The surface this antibody Fv covers is a patch of short helices and loops, rich in aspartate and glutamate, with a few nonpolar side chains among the acids. It belongs to an acyl carrier protein from Rhodospirillales. Every structure and effect described here is a prediction, and none rests on a measurement.

Target sequence: MHTLKRLMNVFSTVLEIDDETTIKNLEYNTIPKWDSVGHMQLIAAIETEFDILMETEQIIDMNCFDMACSILGDHGIDNITRK

Starting Fv: VH: EVQLQQSGPELVKPGASVKMSCKASGYTQQTRLMHWVKQKPGQGLEWIGYINRKRDEIKYNEKFKGKATLTSDKSSSTAYMELSSLTSEDSAVYYCARRSGRRYWGQGTLVTVSA VL: DIVMTQSPATLSVTPGDRVSLSCRASQSINYSLHWYRQKSHESPRLLIKYAYILVSGIPSRFSGSGSGSDFTLSINSVEPEDVGVYYCQNTLNGPMTFGSGTKLEIK

Here is the predicted structure of the unmutated complex.
């Protein structure tokens, strides 16, 4: 499964949203499911899916799907975005 | 605070090899990639490759395949780079660098290839 | 491979000027763009992470903007200590890729 799809599935599962366009445009703390509790659940799920440990600054910085893609790149996770 | 301490400068002859080290110290091991970057005097930054110190995963810039060899010692938190078949084009400062958090860089290792 | 294009190559300014440095990626890199300043005989120092986040300890005259493929580093009022070469860095995937740099000089 492509890396981008894996990340999209994590967001979908944790935030209970099926629509990928909605996920792509979503921001932290703009829906009830992505509050501080949902955020830490999302972080944990990403860490498990990609076998990484997020740094505190990365947890704070991850405010949208595209930022999550950028943070995964720092962990050497390739093919996050493709044209 | 994380520090990256690199080995000292090297003066070497053409055709020889050189091995340099980069030792990480400080708080965190969350990002396990160690990157290496070349900078010739007065020139820009050129990515050589990275090594994942825990999974033995290595990726090279194609330009440096056959020139650079990346290894690590997991027990000492030390990464190594060996440059082979040295020429004057290899004279440069070589940095190790982290790619997360404050994105620390080592102080650089100067390699001078002189006949 | 993603190509990072920086412009201008050299920028000569007077202290107090507001300046902007451009960095363009050959394809979208989201927010995976970081700005460094390298002073003579020093290793690069991070100024801005993830396109717009100012690093703790960096003066507030520095700011970054942009996302996707078009990025700008701005210095609101240049000081003499700001001379050096500025590099943008892409980290979207495993490789690090750098722009060619912009040299900032004082007239």
């Amino acid at each position: 499964m492509h890396t981008l799809k894996r990340l999209m599935n994590v967001f979908s599962t944790v935030l209970e949203i099926d629509d990928e366009t909605t996920i792509k445009n979503l921001e932290y703390n703009t829906i009830p499911k992505w509050d501080s509790v949902g955020h830490m659940q999302l972080i944990a799920a990403i860490e498990t899916e990609f076998d990484i440990l997020m740094e505190t600054e990365q947890i704070i910085d991850m405010n949208c799907f595209d930022m999550a893609c950028s943070i995964l790149g720092d962990h050497g996770i390739d093919n996050i975005t493709r044209k | 605070e994380v520090q990256l301490q690199q080995s000292g400068p090297e003066l070497v002859k053409p055709g020889a090899s050189v091995k340099m080290s980069c030792k990480a110290s400080g708080y965190t091991q969350q990002t396990r990639l160690m990157h290496w970057v070349k900078q010739k005097p007065g020139q820009g930054l050129e990515w050589i490759g990275y090594i994942n110190r825990k999974r033995d995963e290595i990726k090279y810039n194609e330009k440096f395949k056959g020139k650079a060899t990346l290894t690590s010692d997991k027990s000492s938190s030390t990464a190594y780079m060996e440059l082979s078949s040295l020429t004057s084009e290899d004279s440069a400062v070589y940095y190790c660098a982290r790619r997360s958090g404050r994105r620390y860089w080592g102080q650089g290792t100067l390699v001078t290839v002189s006949a | 491979d993603i190509v990072m294009t920086q412009s201008p190559a050299t920028l000569s300014v007077t202290p107090g000027d507001r300046v902007s440095l451009s960095c363009r990626a050959s394809q979208s890199i989201n927010y995976s763009l970081h700005w460094y300043r390298q002073k003579s005989h020093e290793s690069p120092r991070l100024l801005i992470k993830y396109a717009y986040i100012l690093v703790s300890g960096i003066p507030s005259r520095f700011s970054g903007s942009g996302s996707g493929s078009d990025f700008t580093l701005s210095i609101n009022s240049v000081e003499p200590e700001d001379v050096g070469v500025y590099y943008c860095q892409n980290t979207l995937n495993g490789p690090m890729t750098f722009g060619s740099g912009t040299k900032l000089e004082i007239k």

Residues are numbered sequentially along each chain. Each candidate is built on and compared with the reference, the best design so far.

The first candidate makes the light-chain replacement H34N, at a CDR-L1 histidine that only grazes target D74. It is predicted to diminish binding. Asparagine finds no lasting contact, and light-chain T91 loses its hydrogen bond to target D74, so the histidine may help position its neighbors.

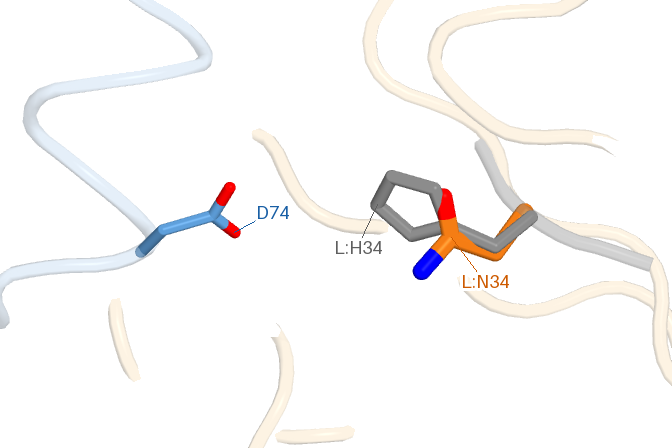
Light-chain H34N near target D74, with the old side chain gray, the new one orange and the target blue. Throughout, dashed lines are the polar contacts of just the one model drawn; the text goes by what most predictions agree on, which may be fewer bonds.

Light-chain Y50W changes a CDR-L2 tyrosine that lies against target D61, M67, S70, I71 and D74 and hydrogen-bonds to D74. Predicted binding diminishes sharply, and no reliable pose emerges. Tryptophan lacks the hydroxyl and is probably too large for this closely fitted spot.

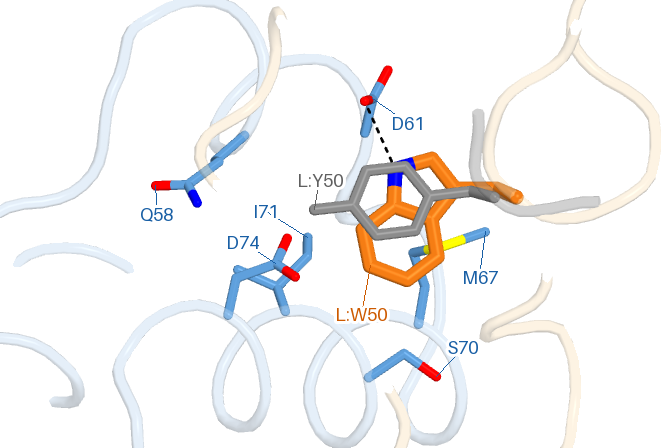
Light-chain Y50W among target D61, M67, S70, I71 and D74.

In light-chain Y31W/K49G, the original tyrosine rests on target D66 and M67, its backbone bonding to S70, while the framework lysine forms salt bridges with target E57 and D61. The pair is predicted to diminish binding greatly. The Fv cannot be placed with confidence, and either added bulk or lost charge could be responsible.

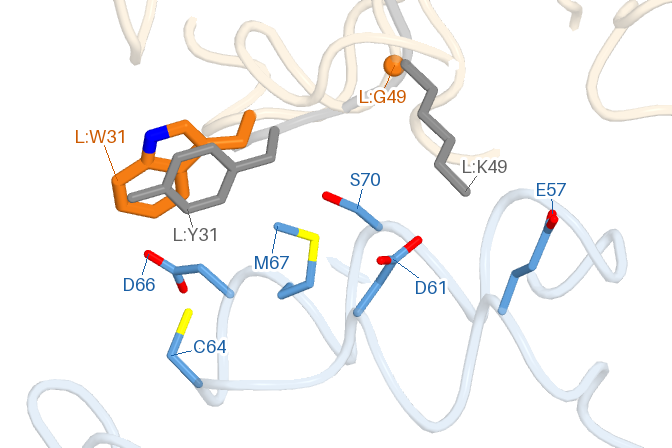
Light-chain Y31W/K49G, laid onto the reference pose, near target E57, D61, D66 and M67.

Light-chain S28W replaces a CDR-L1 serine with no stable hold on the target. Predicted binding stays about level. The tryptophan reaches target R82, but this peripheral contact apparently adds little, and the serine stays.

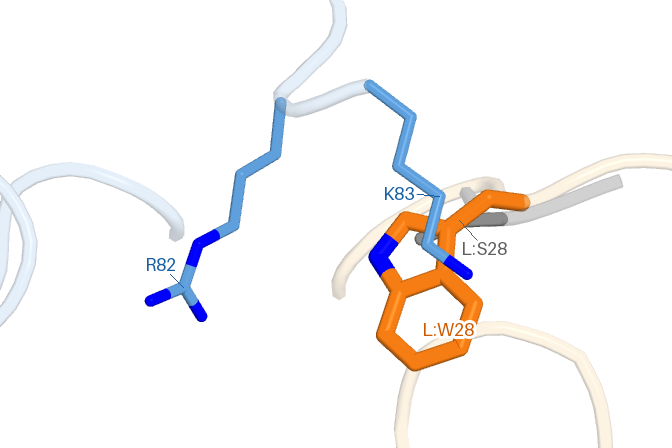
Light-chain S28W beside target R82 and K83.

Light-chain Q27D/Y31S alters a glutamine with no regular partner, along with the tyrosine covering target D66 and M67. This candidate is predicted to diminish binding. The aspartate stays unengaged and the serine merely brushes target S70, although light-chain L92 now meets target T81. Losing the aromatic ring is the likelier cause, though neither replacement is tested alone.

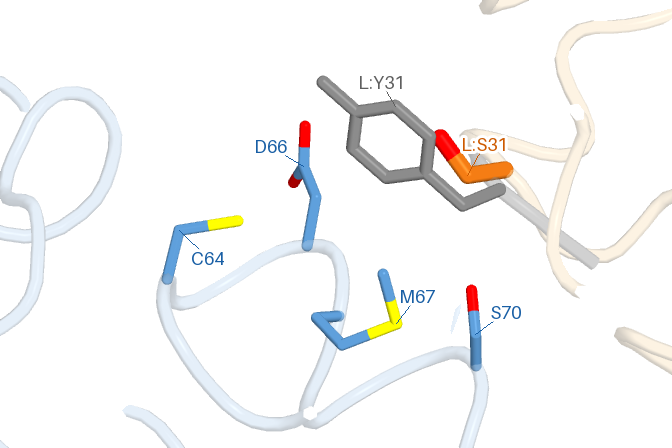
Light-chain Y31S facing target D66, M67 and S70.

With light-chain Y31R, only that tyrosine over target D66 and M67 changes. Modelled binding diminishes. Arginine skims target C64, M67 and S70 without pairing with D66. Light-chain S32 also loses its backbone bond to target S70, and light-chain Y50 its packing against target I71 and D74. A tyrosine-sized ring seems to suit this spot better than a positive charge.

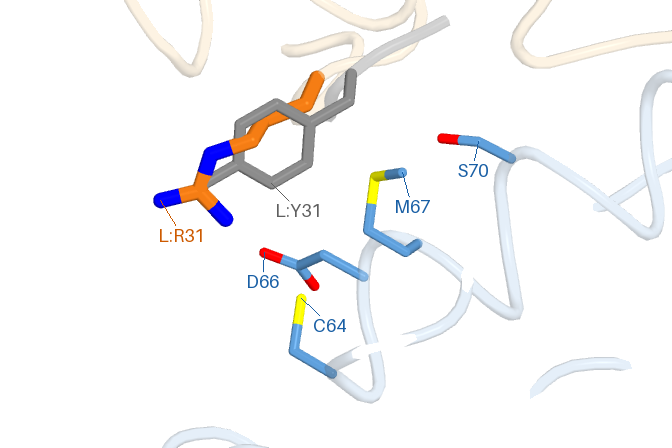
Light-chain Y31R near target C64, D66, M67 and S70.

Light-chain S32R exchanges a serine that sits against target S70, hydrogen-bonding through both backbone and side chain. The replacement is predicted to diminish binding severely, leaving no dependable pose. There is probably no room for arginine so close to the helix.

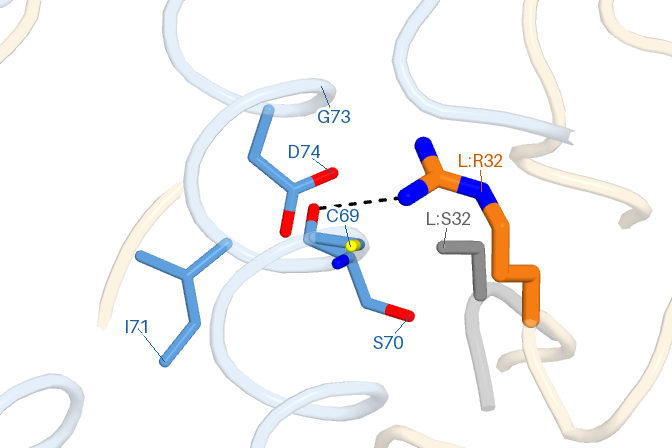
Light-chain S32R beside target S70, G73 and D74.

The next candidate combines heavy-chain K59D with light-chain N93E. The CDR-H2 lysine forms a salt bridge with target D78, and the CDR-L3 asparagine touches that aspartate and bonds to the backbone of target N79. Expected binding diminishes steeply, and the pose is uncertain. Placing acids beside target D78 plausibly turns attraction into repulsion.

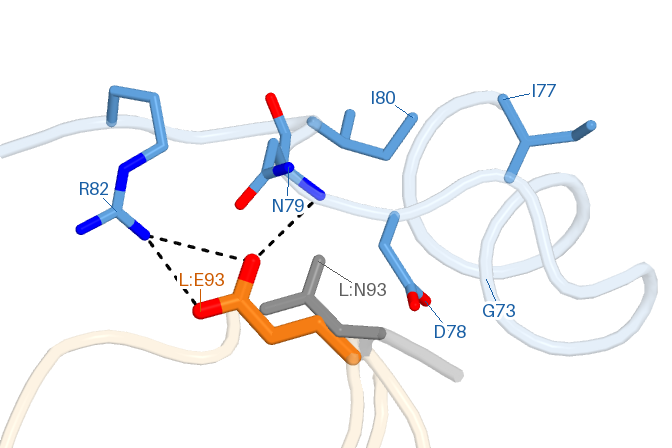
Light-chain N93E near target D78, N79 and I80.

Heavy-chain R99P/G101S lies in CDR-H3, where the arginine pairs with target D74 and bonds to the backbone of G73, and the glycine's backbone bonds to target E55. Together the replacements are predicted to boost binding, and this becomes the reference. Proline rests against target D74, while serine keeps the backbone bond and adds side-chain hydrogen bonds to target E55 and E57.

There are losses too: heavy-chain T31 no longer bonds to target E55, and target D74 loses its packing with light-chain Y50 and its bond to light-chain T91. The serine's bonds, a loop stiffened by proline, or both may outweigh these and the lost salt bridge.

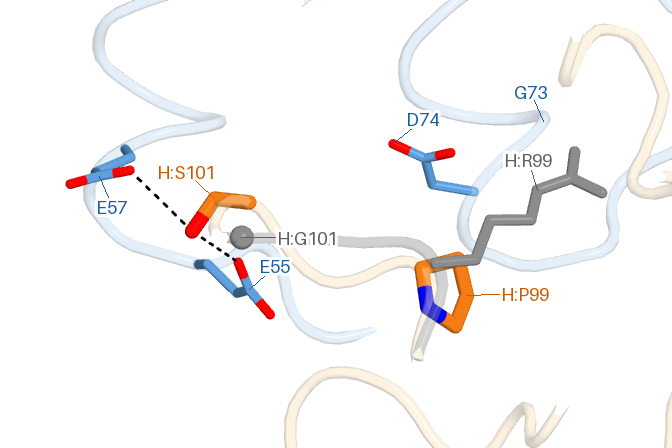
Heavy-chain R99P/G101S with target E55, E57, G73 and D74.

Heavy-chain Q29V comes with light-chain I29N, at positions that lightly touch target L53 and S70, respectively. The combination is predicted to diminish binding. Valine holds no contact and asparagine still grazes target S70, so the contacts do little to explain the result.

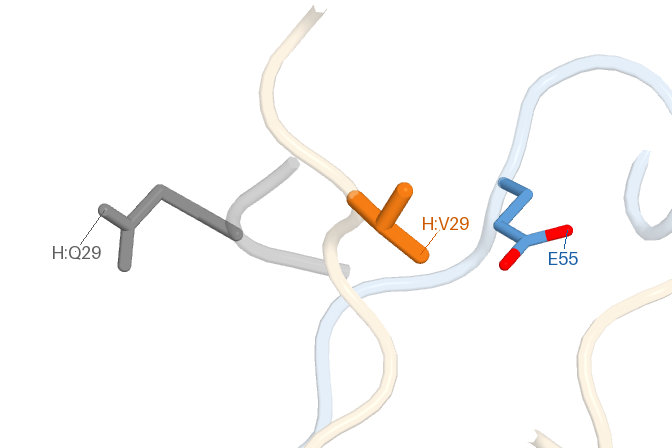
Heavy-chain Q29V near target E55, with the reference laid onto the candidate's pose.

Heavy-chain L33R and light-chain T91S replace a CDR-H1 leucine lying on target H75 and G76 and a CDR-L3 threonine just within reach of target G73 and D74. Predicted binding gets a boost, and both pass into the reference. Arginine lies against target G76, bonds to its backbone and forms a salt bridge with D78, while the serine remains as marginal as the threonine.

Nearby, heavy-chain R32 engages target E55 and H75. Contacts lapse between heavy-chain Q30 and target E55, heavy-chain R55 and target F50, and light-chain N93 and target D78. Better charge pairing is a likely explanation, though the credit cannot be divided between the replacements.

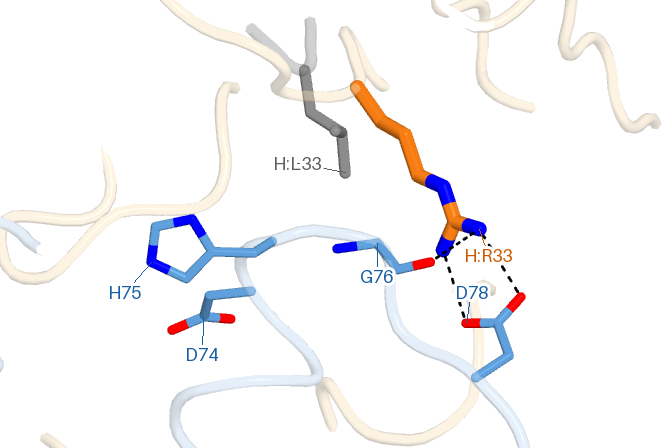
Heavy-chain L33R beside target H75, G76 and D78.

Heavy-chain Q29L changes a glutamine that now has no persistent contact. It leaves predicted binding essentially unchanged. Leucine finds no partner either, and heavy-chain R55 loses its bond to the backbone of target D51 at little apparent cost. The reference stands.

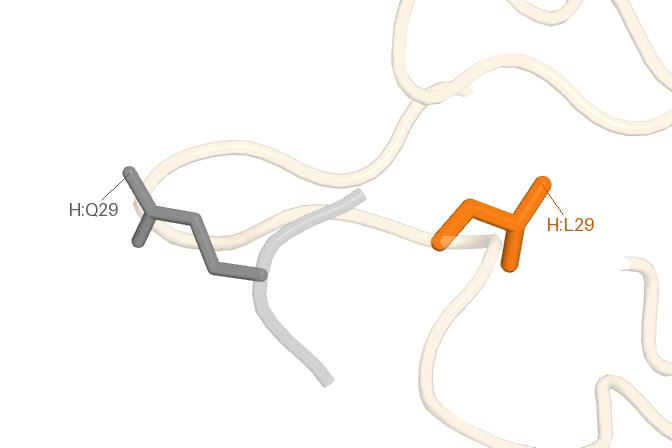
Heavy-chain Q29L, with the reference laid onto the candidate's pose.

Light-chain Y50Q/S91K replaces the tyrosine that covers target M67, S70 and I71 and bonds to D74, plus the serine near target G73 and D74. It is predicted to diminish binding drastically, with no trustworthy pose. Loss of the fitted ring would agree with the light-chain Y50W result, but crowding by lysine may contribute.

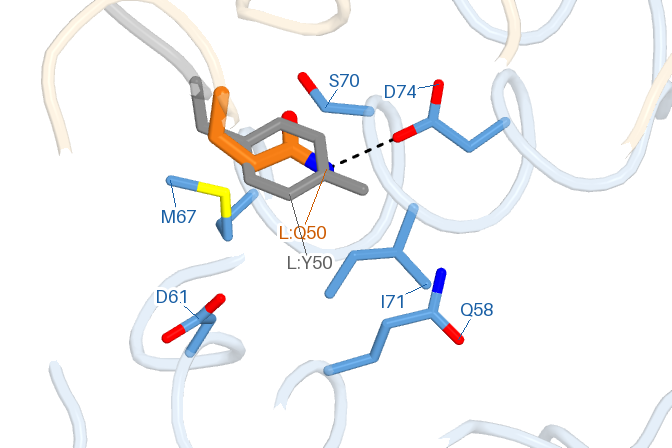
Light-chain Y50Q among target M67, S70, I71 and D74.

Heavy-chain Q30T alters a CDR-H1 glutamine that no longer keeps contact with the target. Computed binding holds roughly steady. Threonine is equally unengaged, which probably explains the tolerance, and it is not carried forward.

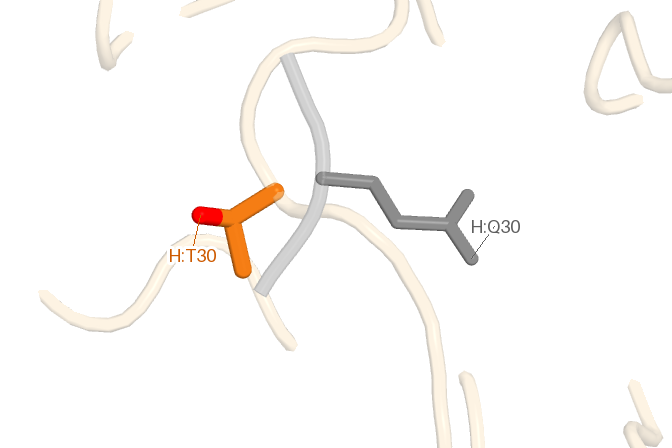
Heavy-chain Q30T, with no target residue close enough to draw.

Heavy-chain S101N revisits the serine hydrogen-bonded to target E55 and E57. The swap is predicted to diminish binding. Asparagine keeps the backbone bond, touches target E57 and Q58 and bonds to D61, but gives up the side-chain bonds to the glutamates. Bonds from heavy-chain R55 to target D51 and light-chain G94 to target D78 also disappear. A short hydroxyl side chain seems better matched to these acids.

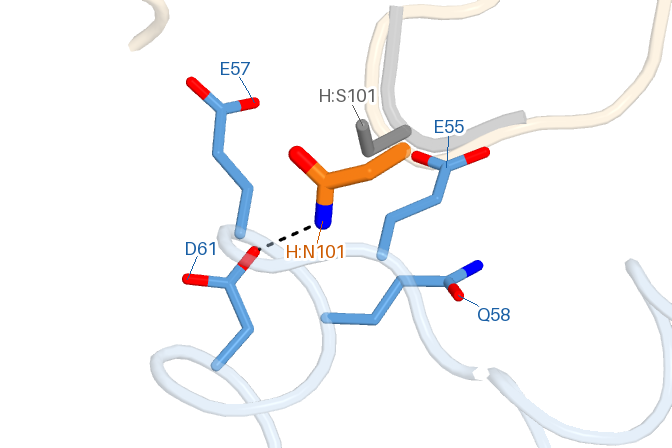
Heavy-chain S101N near target E55, E57, Q58 and D61.

In light-chain Y52K/N93Y, the outgoing tyrosine bonds to target N63 and leans on M67, and the asparagine bonds to the backbone of target N79. Predicted binding is greatly diminished. Without a convincing pose, lost packing in CDR-L2 and excess bulk in CDR-L3 both remain possible causes.

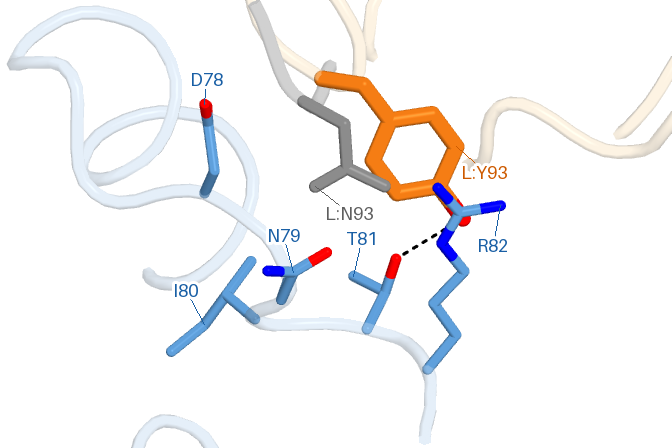
Light-chain N93Y beside target D78, N79 and T81.

Light-chain N30I replaces a CDR-L1 asparagine resting on target D66. This is predicted to boost binding, and it joins the reference. Isoleucine keeps that contact and extends to target C69, S70 and T81, while light-chain L92 leaves target T81. The branched, nonpolar side chain probably fills the space between helix and loop more fully.

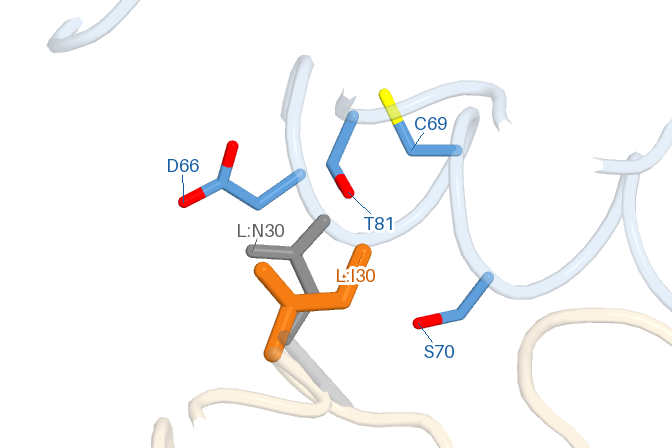
Light-chain N30I with target D66, C69, S70 and T81.

The best design overall carries heavy-chain L33R/R99P/G101S and light-chain N30I/T91S, which together are predicted to boost binding greatly over the start, with a confidently modelled interface.

Final Fv: VH: EVQLQQSGPELVKPGASVKMSCKASGYTQQTRRMHWVKQKPGQGLEWIGYINRKRDEIKYNEKFKGKATLTSDKSSSTAYMELSSLTSEDSAVYYCARPSSRRYWGQGTLVTVSA VL: DIVMTQSPATLSVTPGDRVSLSCRASQSIIYSLHWYRQKSHESPRLLIKYAYILVSGIPSRFSGSGSGSDFTLSINSVEPEDVGVYYCQNSLNGPMTFGSGTKLEIK

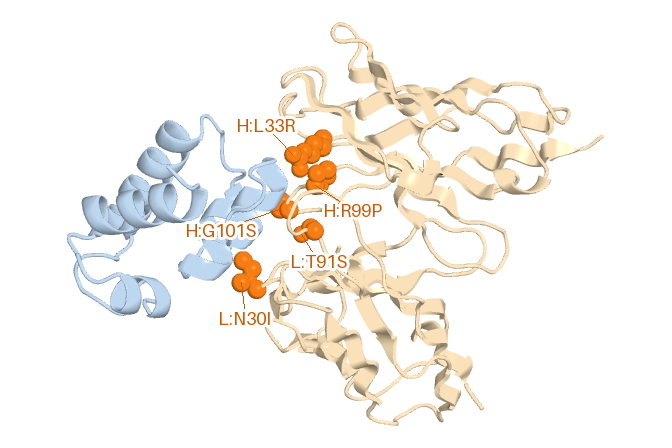
The whole final complex, with the target pale blue, the binder pale orange and side chains that differ from the start as orange spheres.

For this target, the predictions favor a close fit along the helix from D66 to D74, flanked by positive charges and hydrogen-bond donors. The light chain supplies the fit through nonpolar I30, small polar S32 and tyrosines at 31, 50 and probably 52. Around it, heavy-chain R32, R33, R102 and R103 pair with target E55, D78, E57 and D74, respectively, and light-chain K49 with target E57 and D61. Heavy-chain S101 offers a short hydroxyl to the glutamates, heavy-chain P99 sits against target D74, and light-chain N93 bonds to the backbone of target N79.

The same predictions argue against extra bulk at light-chain 32 and 50, replacing light-chain Y31 or H34, and, more tentatively, acids facing target D78. Replacements at the rim, such as light-chain 28 and heavy-chain 29 and 30, bring no predicted gain. Even on this acidic surface, an added arginine appears to help only where it has room and can reach a partner.